Nanobody mutations against a DprA winged helix domain-containing protein

The target is a DprA winged helix domain-containing protein from an unclassified Boseongicola.

Target sequence: MDALDALEIATAYLRAAAPEFTVKDFSMNTGLNLDLATVTLDALASIGALEAGVGKGWDRSYVIKNRPSQRHGSF

Starting nanobody, numbered sequentially along the chain: EVQLQESGGGLVQAGGSLRLSCAASGSTSSIGYSGWYRQAPGKQREVVAVITRRGVTYYVDSVKGRFTISRDNAKNTVYLQMNSLKPEDTAVYYCNVGLRGNINDEEWGKGTLVTVSS

Structure prediction before any mutation:
């Protein structure tokens, strides 16, 4: 699975996920390993889809920002 | 600018099978991933299966080995083959597509009811 597929799976999963979650929760639910999950979630945070919290590794947390009904921005 | 129509839901006995279809129309070249979600009464909507633009699939653990997502690009249709159905699979099933170029661009179908009796 490459990074583009991981991003699409993450995006699709997050459409119905709890608004706050850890890398552990995300990895277990998507089947993405720790490294790919972390890179994918940090990419989503860098474009403003998520807010990254504190913690490292499995305990790193994220909050979903602005559900899809919001005004669209470019990457 | 993409419209989605689900079909194939209904009443089926436990152990039975159904195939759901999601026909897309409009600007279908914009579609990236396609997915199936479900919502049981009183519960939050959950992801069931996803197929990426490049054909990589994802399934929630509770349906692995029983459900199969597939796509027919010539018909702009995504399918969910549901085998070995259980009463806990009872829900309204929704089709969703993500649009390329913007993570916030998506379209949802209206849903199709699946009822699995014991």
């Amino acid at each position: 699975m490459d990074a583009l597929d991981a991003l699409e799976i993450a995006t699709a999963y997050l459409r119905a996920a709890a608004p706050e979650f850890t890398v552990k929760d995300f990895s277990m639910n998507t089947g993405l390993n720790l490294d790919l999950a972390t890179v994918t979630l940090d990419a989503l945070a860098s474009i403003g889809a998520l807010e990254a919290g504190v913690g490292k590794g499995w305990d790193r947390s994220y909050v979903i920002k602005n559900r899809p009904s919001q005004r669209h921005g470019s990457f | 600018e993409v419209q989605l129509q689900e079909s194939g839901g209904g009443l089926v006995q436990a152990g039975g099978s159904l195939r759901l279809s999601c026909a897309a129309s409009g600007s279908t070249s914009s579609i990236g991933y396609s997915g199936w979600y479900r919502q049981a009464p009183g519960k939050q909507r959950e992801v069931v299966a996803v197929i990426t633009r490049r054909g990589v699939t994802y399934y929630v653990d509770s349906v692995k080995g029983r459900f199969t997502i597939s796509r027919d690009n010539a018909k702009n249709t995504v399918y969910l083959q549901m085998n070995s159905l259980k009463p806990e699979d009872t829900a309204v099933y929704y089709c969703n597509v993500g649009l390329r170029g913007n993570i916030n661009d998506e379209e949802w179908g209206k849903g199709t009811l699946v009822t699995v009796s014991s």

All structures and effects described here are computational predictions, evaluated at the binding interface rather than measured.

1. The nanobody mutation G101V, in CDR3, leaves predicted binding about unchanged. Glycine makes no steady target contact, whereas valine reaches the target's hydrophobic L7, L44 and I47. Meanwhile target R15 gains contacts with binder N96 and V97 but loses some with Y37, I103 and E106, so gains and losses may cancel. The starting design remains the current lead.

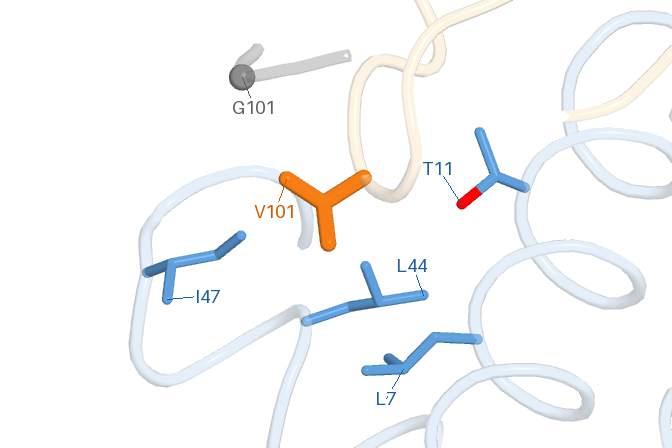
G101V near target L7, T11, L44 and I47, with the old binder laid onto the new pose; the old side chain is gray, the new one orange and the target's residues blue. Here and below, any dashes link polar atoms that lie close in one sampled model; the discussion ignores those that don't recur across predictions.

2. R53Y, in CDR2, makes little difference to predicted affinity. Both residues hydrogen-bond to target E8 through their backbone, which a side-chain swap can preserve. The current lead keeps R53.

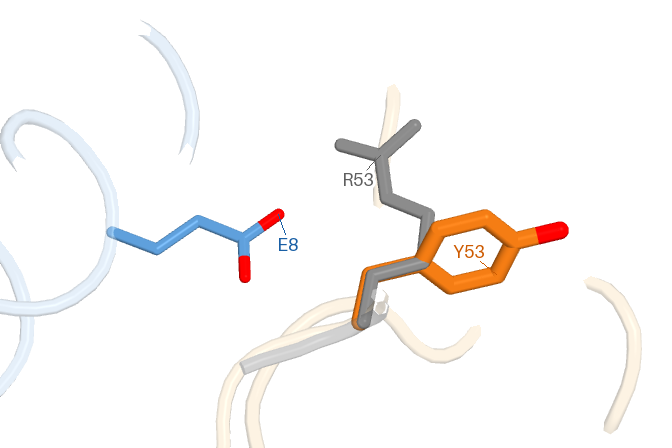
R53Y beside target E8.

3. With Y33F in CDR1, the mutant is about as likely to bind, by the model. The ring still lies against target E8, T11 and A12, but without the hydroxyl it rests on R15 instead of hydrogen-bonding to it. R15 forms hydrogen bonds with binder N96, V97 and D105, perhaps in compensation, and loses contact with W108. Tyrosine stays.

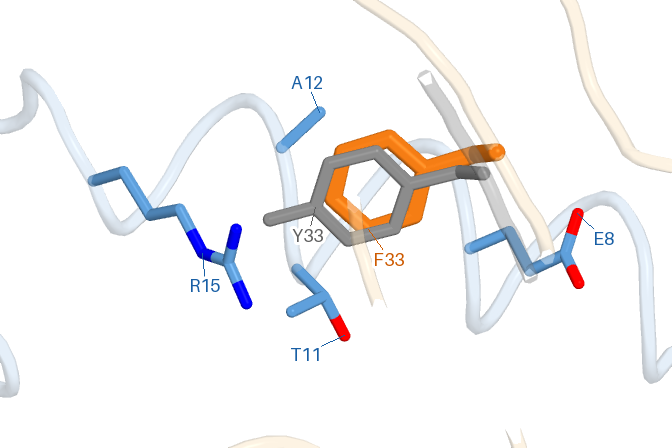
Y33F with target E8, T11, A12 and R15.

4. Predicted affinity increases with E106D in CDR3. Like glutamate, aspartate lies against target R15 and forms a salt bridge with it. Elsewhere, binder R54 gains contact with target D5, and binder N104 with target R67. The shorter acid may hold the bridge with less flexibility, though its own contacts do not explain the gain. This mutant becomes the current lead.

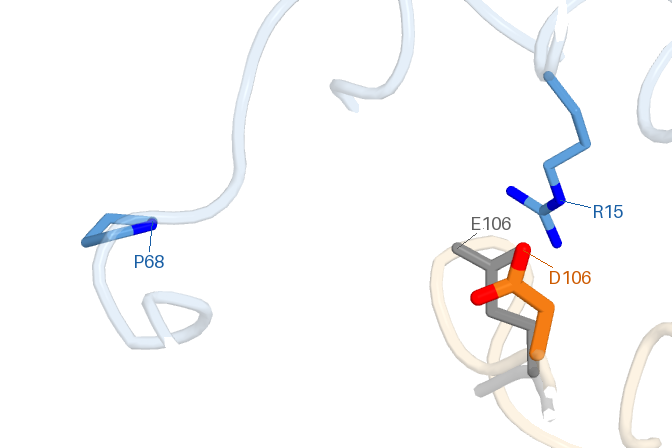
E106D with target R15 and P68.

5. R54E in CDR2 together with N102L in CDR3 is expected to hurt. R54 forms a salt bridge with target D2 and rests on D5, whereas glutamate only grazes D5. Leucine at 102 loses the asparagine's faint contact with target R67. The pose shifts, and binder I103 leaves target I47. Placing an acid beside two aspartates is a plausible cause, but the mutations are not separated, and neither is kept.

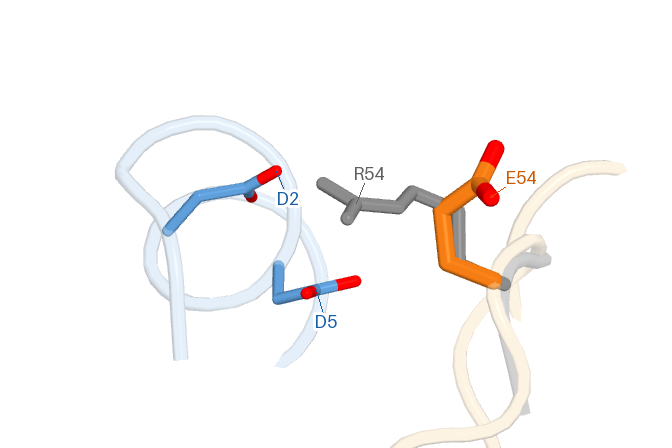
R54E near target D2 and D5.

6. Combining V50T in CDR2 with N96V in CDR3 sharply reduces predicted binding. In the current lead, V50 sits against target A12 and N96 just brushes target R15. The mutant cannot be placed reliably on the target, so its contacts are unknown. Threonine may bring a hydroxyl into a nonpolar contact, or valine may disturb the surroundings of R15. Both mutations are dropped.

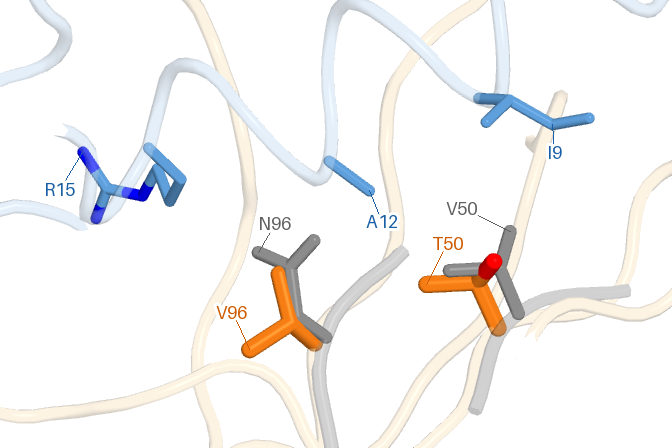
V50T and N96V with target I9, A12 and R15.

7. N102G, in CDR3, is roughly neutral by the score. Asparagine has only a marginal contact with target R67, and glycine has no lasting contact. This side chain seems to contribute little, which points toward R54E as the likelier problem in mutant 5, although leucine could behave differently from glycine. The current lead is unchanged.

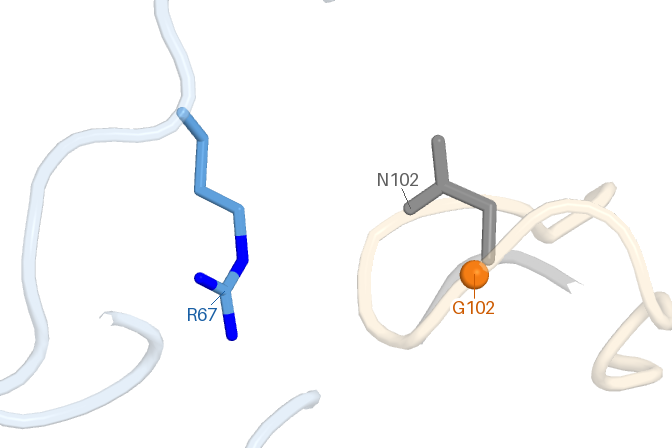
N102G near target R67.

8. The CDR2 double mutant R54H, Y58I is much less likely to bind, by the model. In the current lead, R54 pairs with target D2, while Y58 covers target I9, N29 and T30 and hydrogen-bonds to the N29 backbone. The mutant yields no dependable pose. Histidine is mostly uncharged at neutral pH, and isoleucine has neither tyrosine's reach nor its hydroxyl, so either change could be responsible. Neither is carried forward.

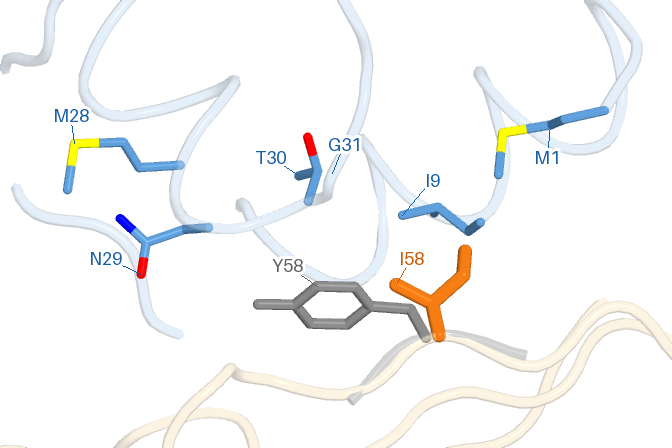
Y58I near target M1, I9, M28, N29, T30 and G31, with the mutant laid onto the earlier design's pose.

9. N104L with D105A, both in CDR3, improves predicted binding. N104 rests on target R67, whereas leucine settles against the nonpolar I47 and A49 and hydrogen-bonds to target R15 through its backbone. A105 also makes a backbone hydrogen bond to R15, which D105 hardly reaches. Binder I103 gives up its contacts with L44 and I47 and its own backbone bond to R15. The loop appears to rearrange so that leucine covers the hydrophobic patch, though the credit belongs to the pair. Both mutations join the current lead.

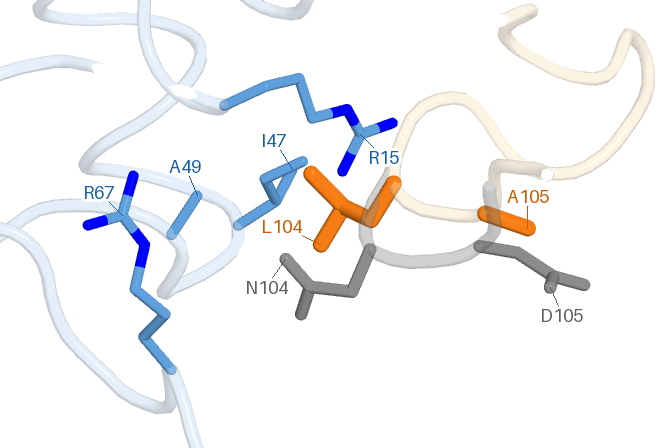
N104L and D105A with target R15, I47, A49 and R67.

10. Predicted affinity holds about level with R53S in CDR2. Serine keeps the backbone hydrogen bond to target E8 and adds one from its side chain. The addition brings no clear benefit, perhaps because water serves these groups about equally well. R53 is retained.

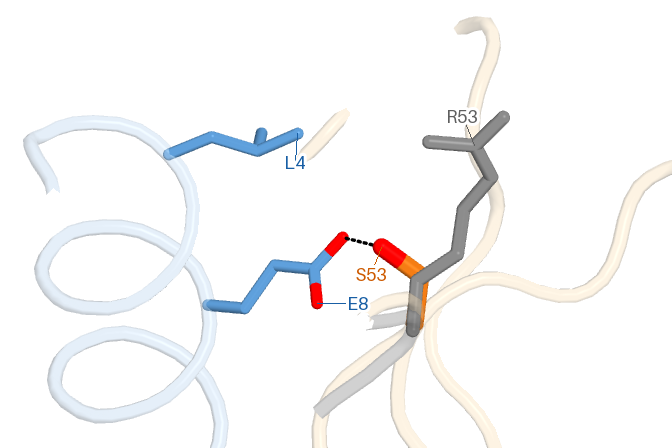
R53S with target L4 and E8.

11. The CDR2 mutation Y58R is superior by the score. Tyrosine lies on target I9, N29 and T30. Arginine keeps I9, reaches Y13 and hydrogen-bonds to the T30 backbone, while binder V47 and V50 also gain contact with Y13. Arginine's long aliphatic stem and polar tip seem to suit a site where hydrophobic helix residues adjoin an accessible backbone. This mutant is now the current lead.

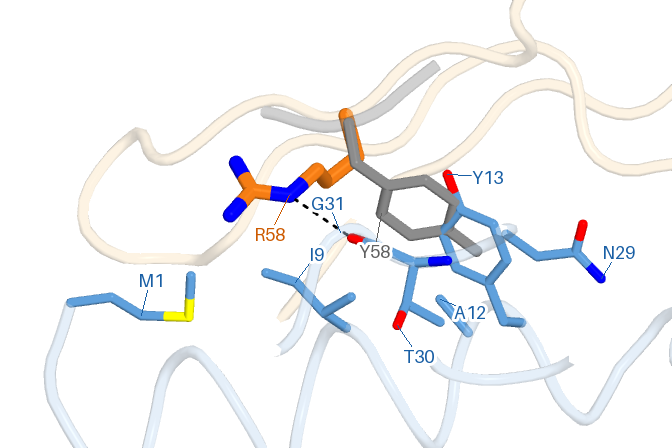
Y58R among target M1, I9, A12, Y13, N29, T30 and G31.

12. Predicted affinity decreases when the same position takes R58D. Aspartate touches target I9 and T30 but loses Y13 and the hydrogen bond to the T30 backbone. Binder V50 also loses Y13, and a new contact between binder L104 and target P68 does not make up the difference. The short carboxylate probably lacks the reach, and it cannot donate a hydrogen bond to a backbone carbonyl. Arginine stays.

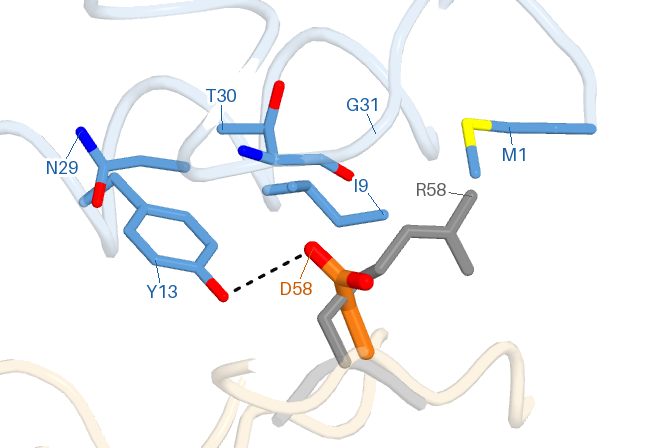
R58D among target M1, I9, Y13, N29, T30 and G31.

13. R53Q, in CDR2, is expected neither to help nor to hurt. The backbone hydrogen bond to target E8 persists, and binder R54 gains some packing against target D2. Arginine, tyrosine, serine and glutamine all fare alike at 53, suggesting that the main chain does the work. The current lead stands.

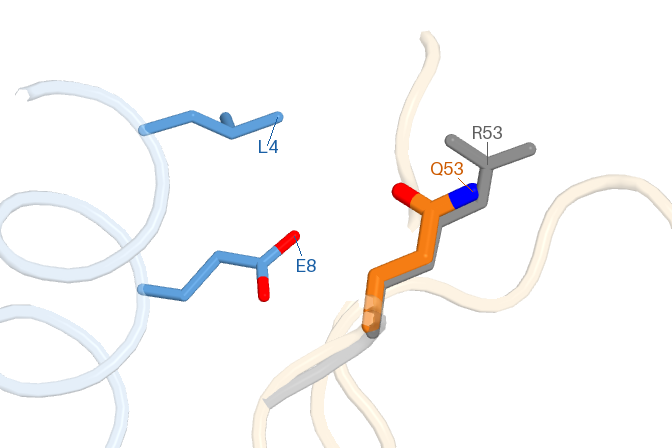
R53Q with target L4 and E8.

14. Predicted binding is essentially unchanged by R54K in CDR2. Lysine preserves the salt bridge with target D2 and lies against D2 and D5. Positive charge may be what matters here, which fits the poorer glutamate and histidine mutants, although each of those carries a second mutation. The current lead keeps R54.

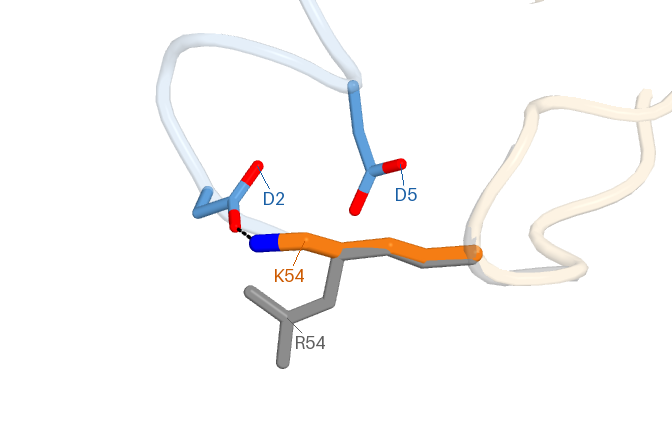
R54K with target D2 and D5.

15. L104I, in CDR3, causes a large decrease in predicted affinity. Leucine covers target I47 and A49 and makes a backbone hydrogen bond to R15, whereas isoleucine holds no consistent contact. The pose moves, binder I103 loses target L7 and T11, and D106 no longer packs against R15. The two residues are isomers, but isoleucine branches at the beta carbon, next to the backbone, and may not fit this loop conformation. Leucine is retained.

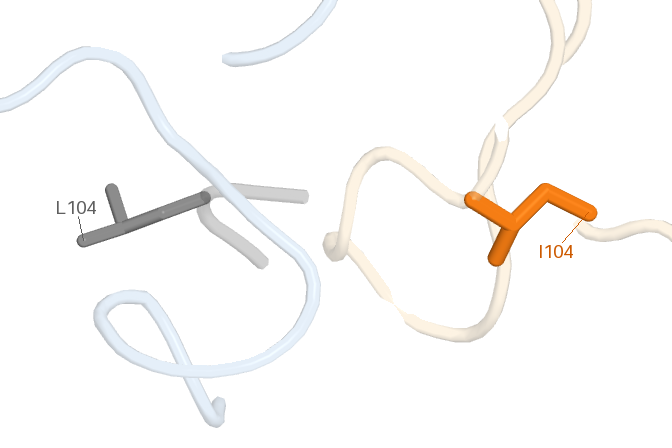
L104I, with the old binder laid onto the new pose and no target residue close enough to draw.

16. The CDR3 pair I103S and D106E is inferior by the score. In the current lead, I103 lies against target L7 and T11 and again has a backbone hydrogen bond to R15. Serine merely skims T11, R15, L44 and I47. Glutamate at 106 keeps the R15 salt bridge and adds one to target R71, but that does not rescue the mutant. Lost hydrophobic packing is a likely cause, and glutamate may contribute too, since aspartate is preferred in mutant 4. Neither mutation is kept.

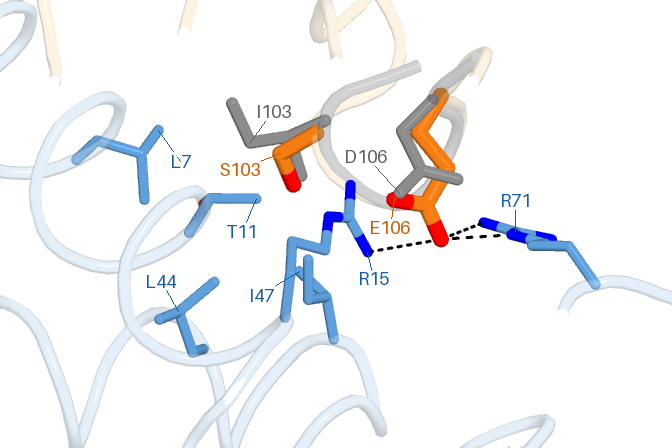
I103S and D106E with target L7, T11, R15, L44, I47 and R71.

The best design overall is mutant 11, which carries Y58R, N104L, D105A and E106D. Its interface is modelled with confidence, and its predicted binding is much better than that of the starting nanobody.

Final sequence: EVQLQESGGGLVQAGGSLRLSCAASGSTSSIGYSGWYRQAPGKQREVVAVITRRGVTRYVDSVKGRFTISRDNAKNTVYLQMNSLKPEDTAVYYCNVGLRGNILADEWGKGTLVTVSS

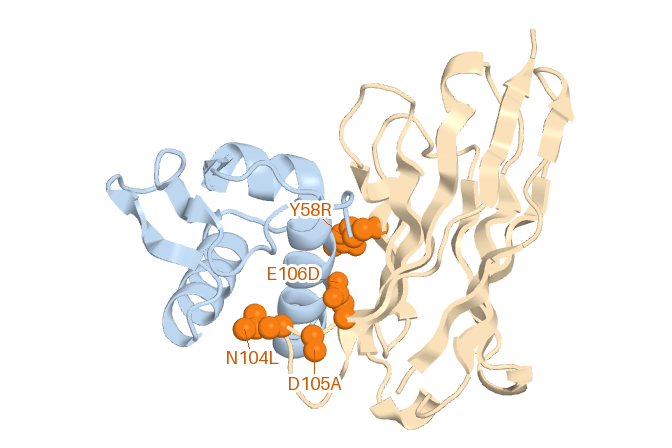
The final complex, with the target pale blue, the binder pale orange and the side chains that differ from the start shown as orange spheres.

The predictions favor a binder that covers the target helix from D5 to A16 and surrounds R15. That arginine meets binder Y33, Y37 and W108, the backbone of residues 103 to 105, and an acid at 106, preferably aspartate. Beside it, the model favors hydrophobic side chains: isoleucine at 103 against target L7 and T11, and leucine at 104 against I47 and A49, introduced together with alanine at 105.

Along the helix, the favored design keeps an aromatic ring at 33, valines at 47 and 50 against target Y13, and T52 and V56 against target D5. Position 58 does best with arginine, long enough to reach Y13 and able to hydrogen-bond to the T30 backbone. Position 54 appears to need arginine or lysine for target D2. Positions 53, 101 and 102 each tolerate the single mutations tried, without gain.

The predictions argue most directly against isoleucine at 104 and aspartate at 58. They also disfavor R54E with N102L, R54H with Y58I, V50T with N96V, and I103S with D106E, though only as pairs.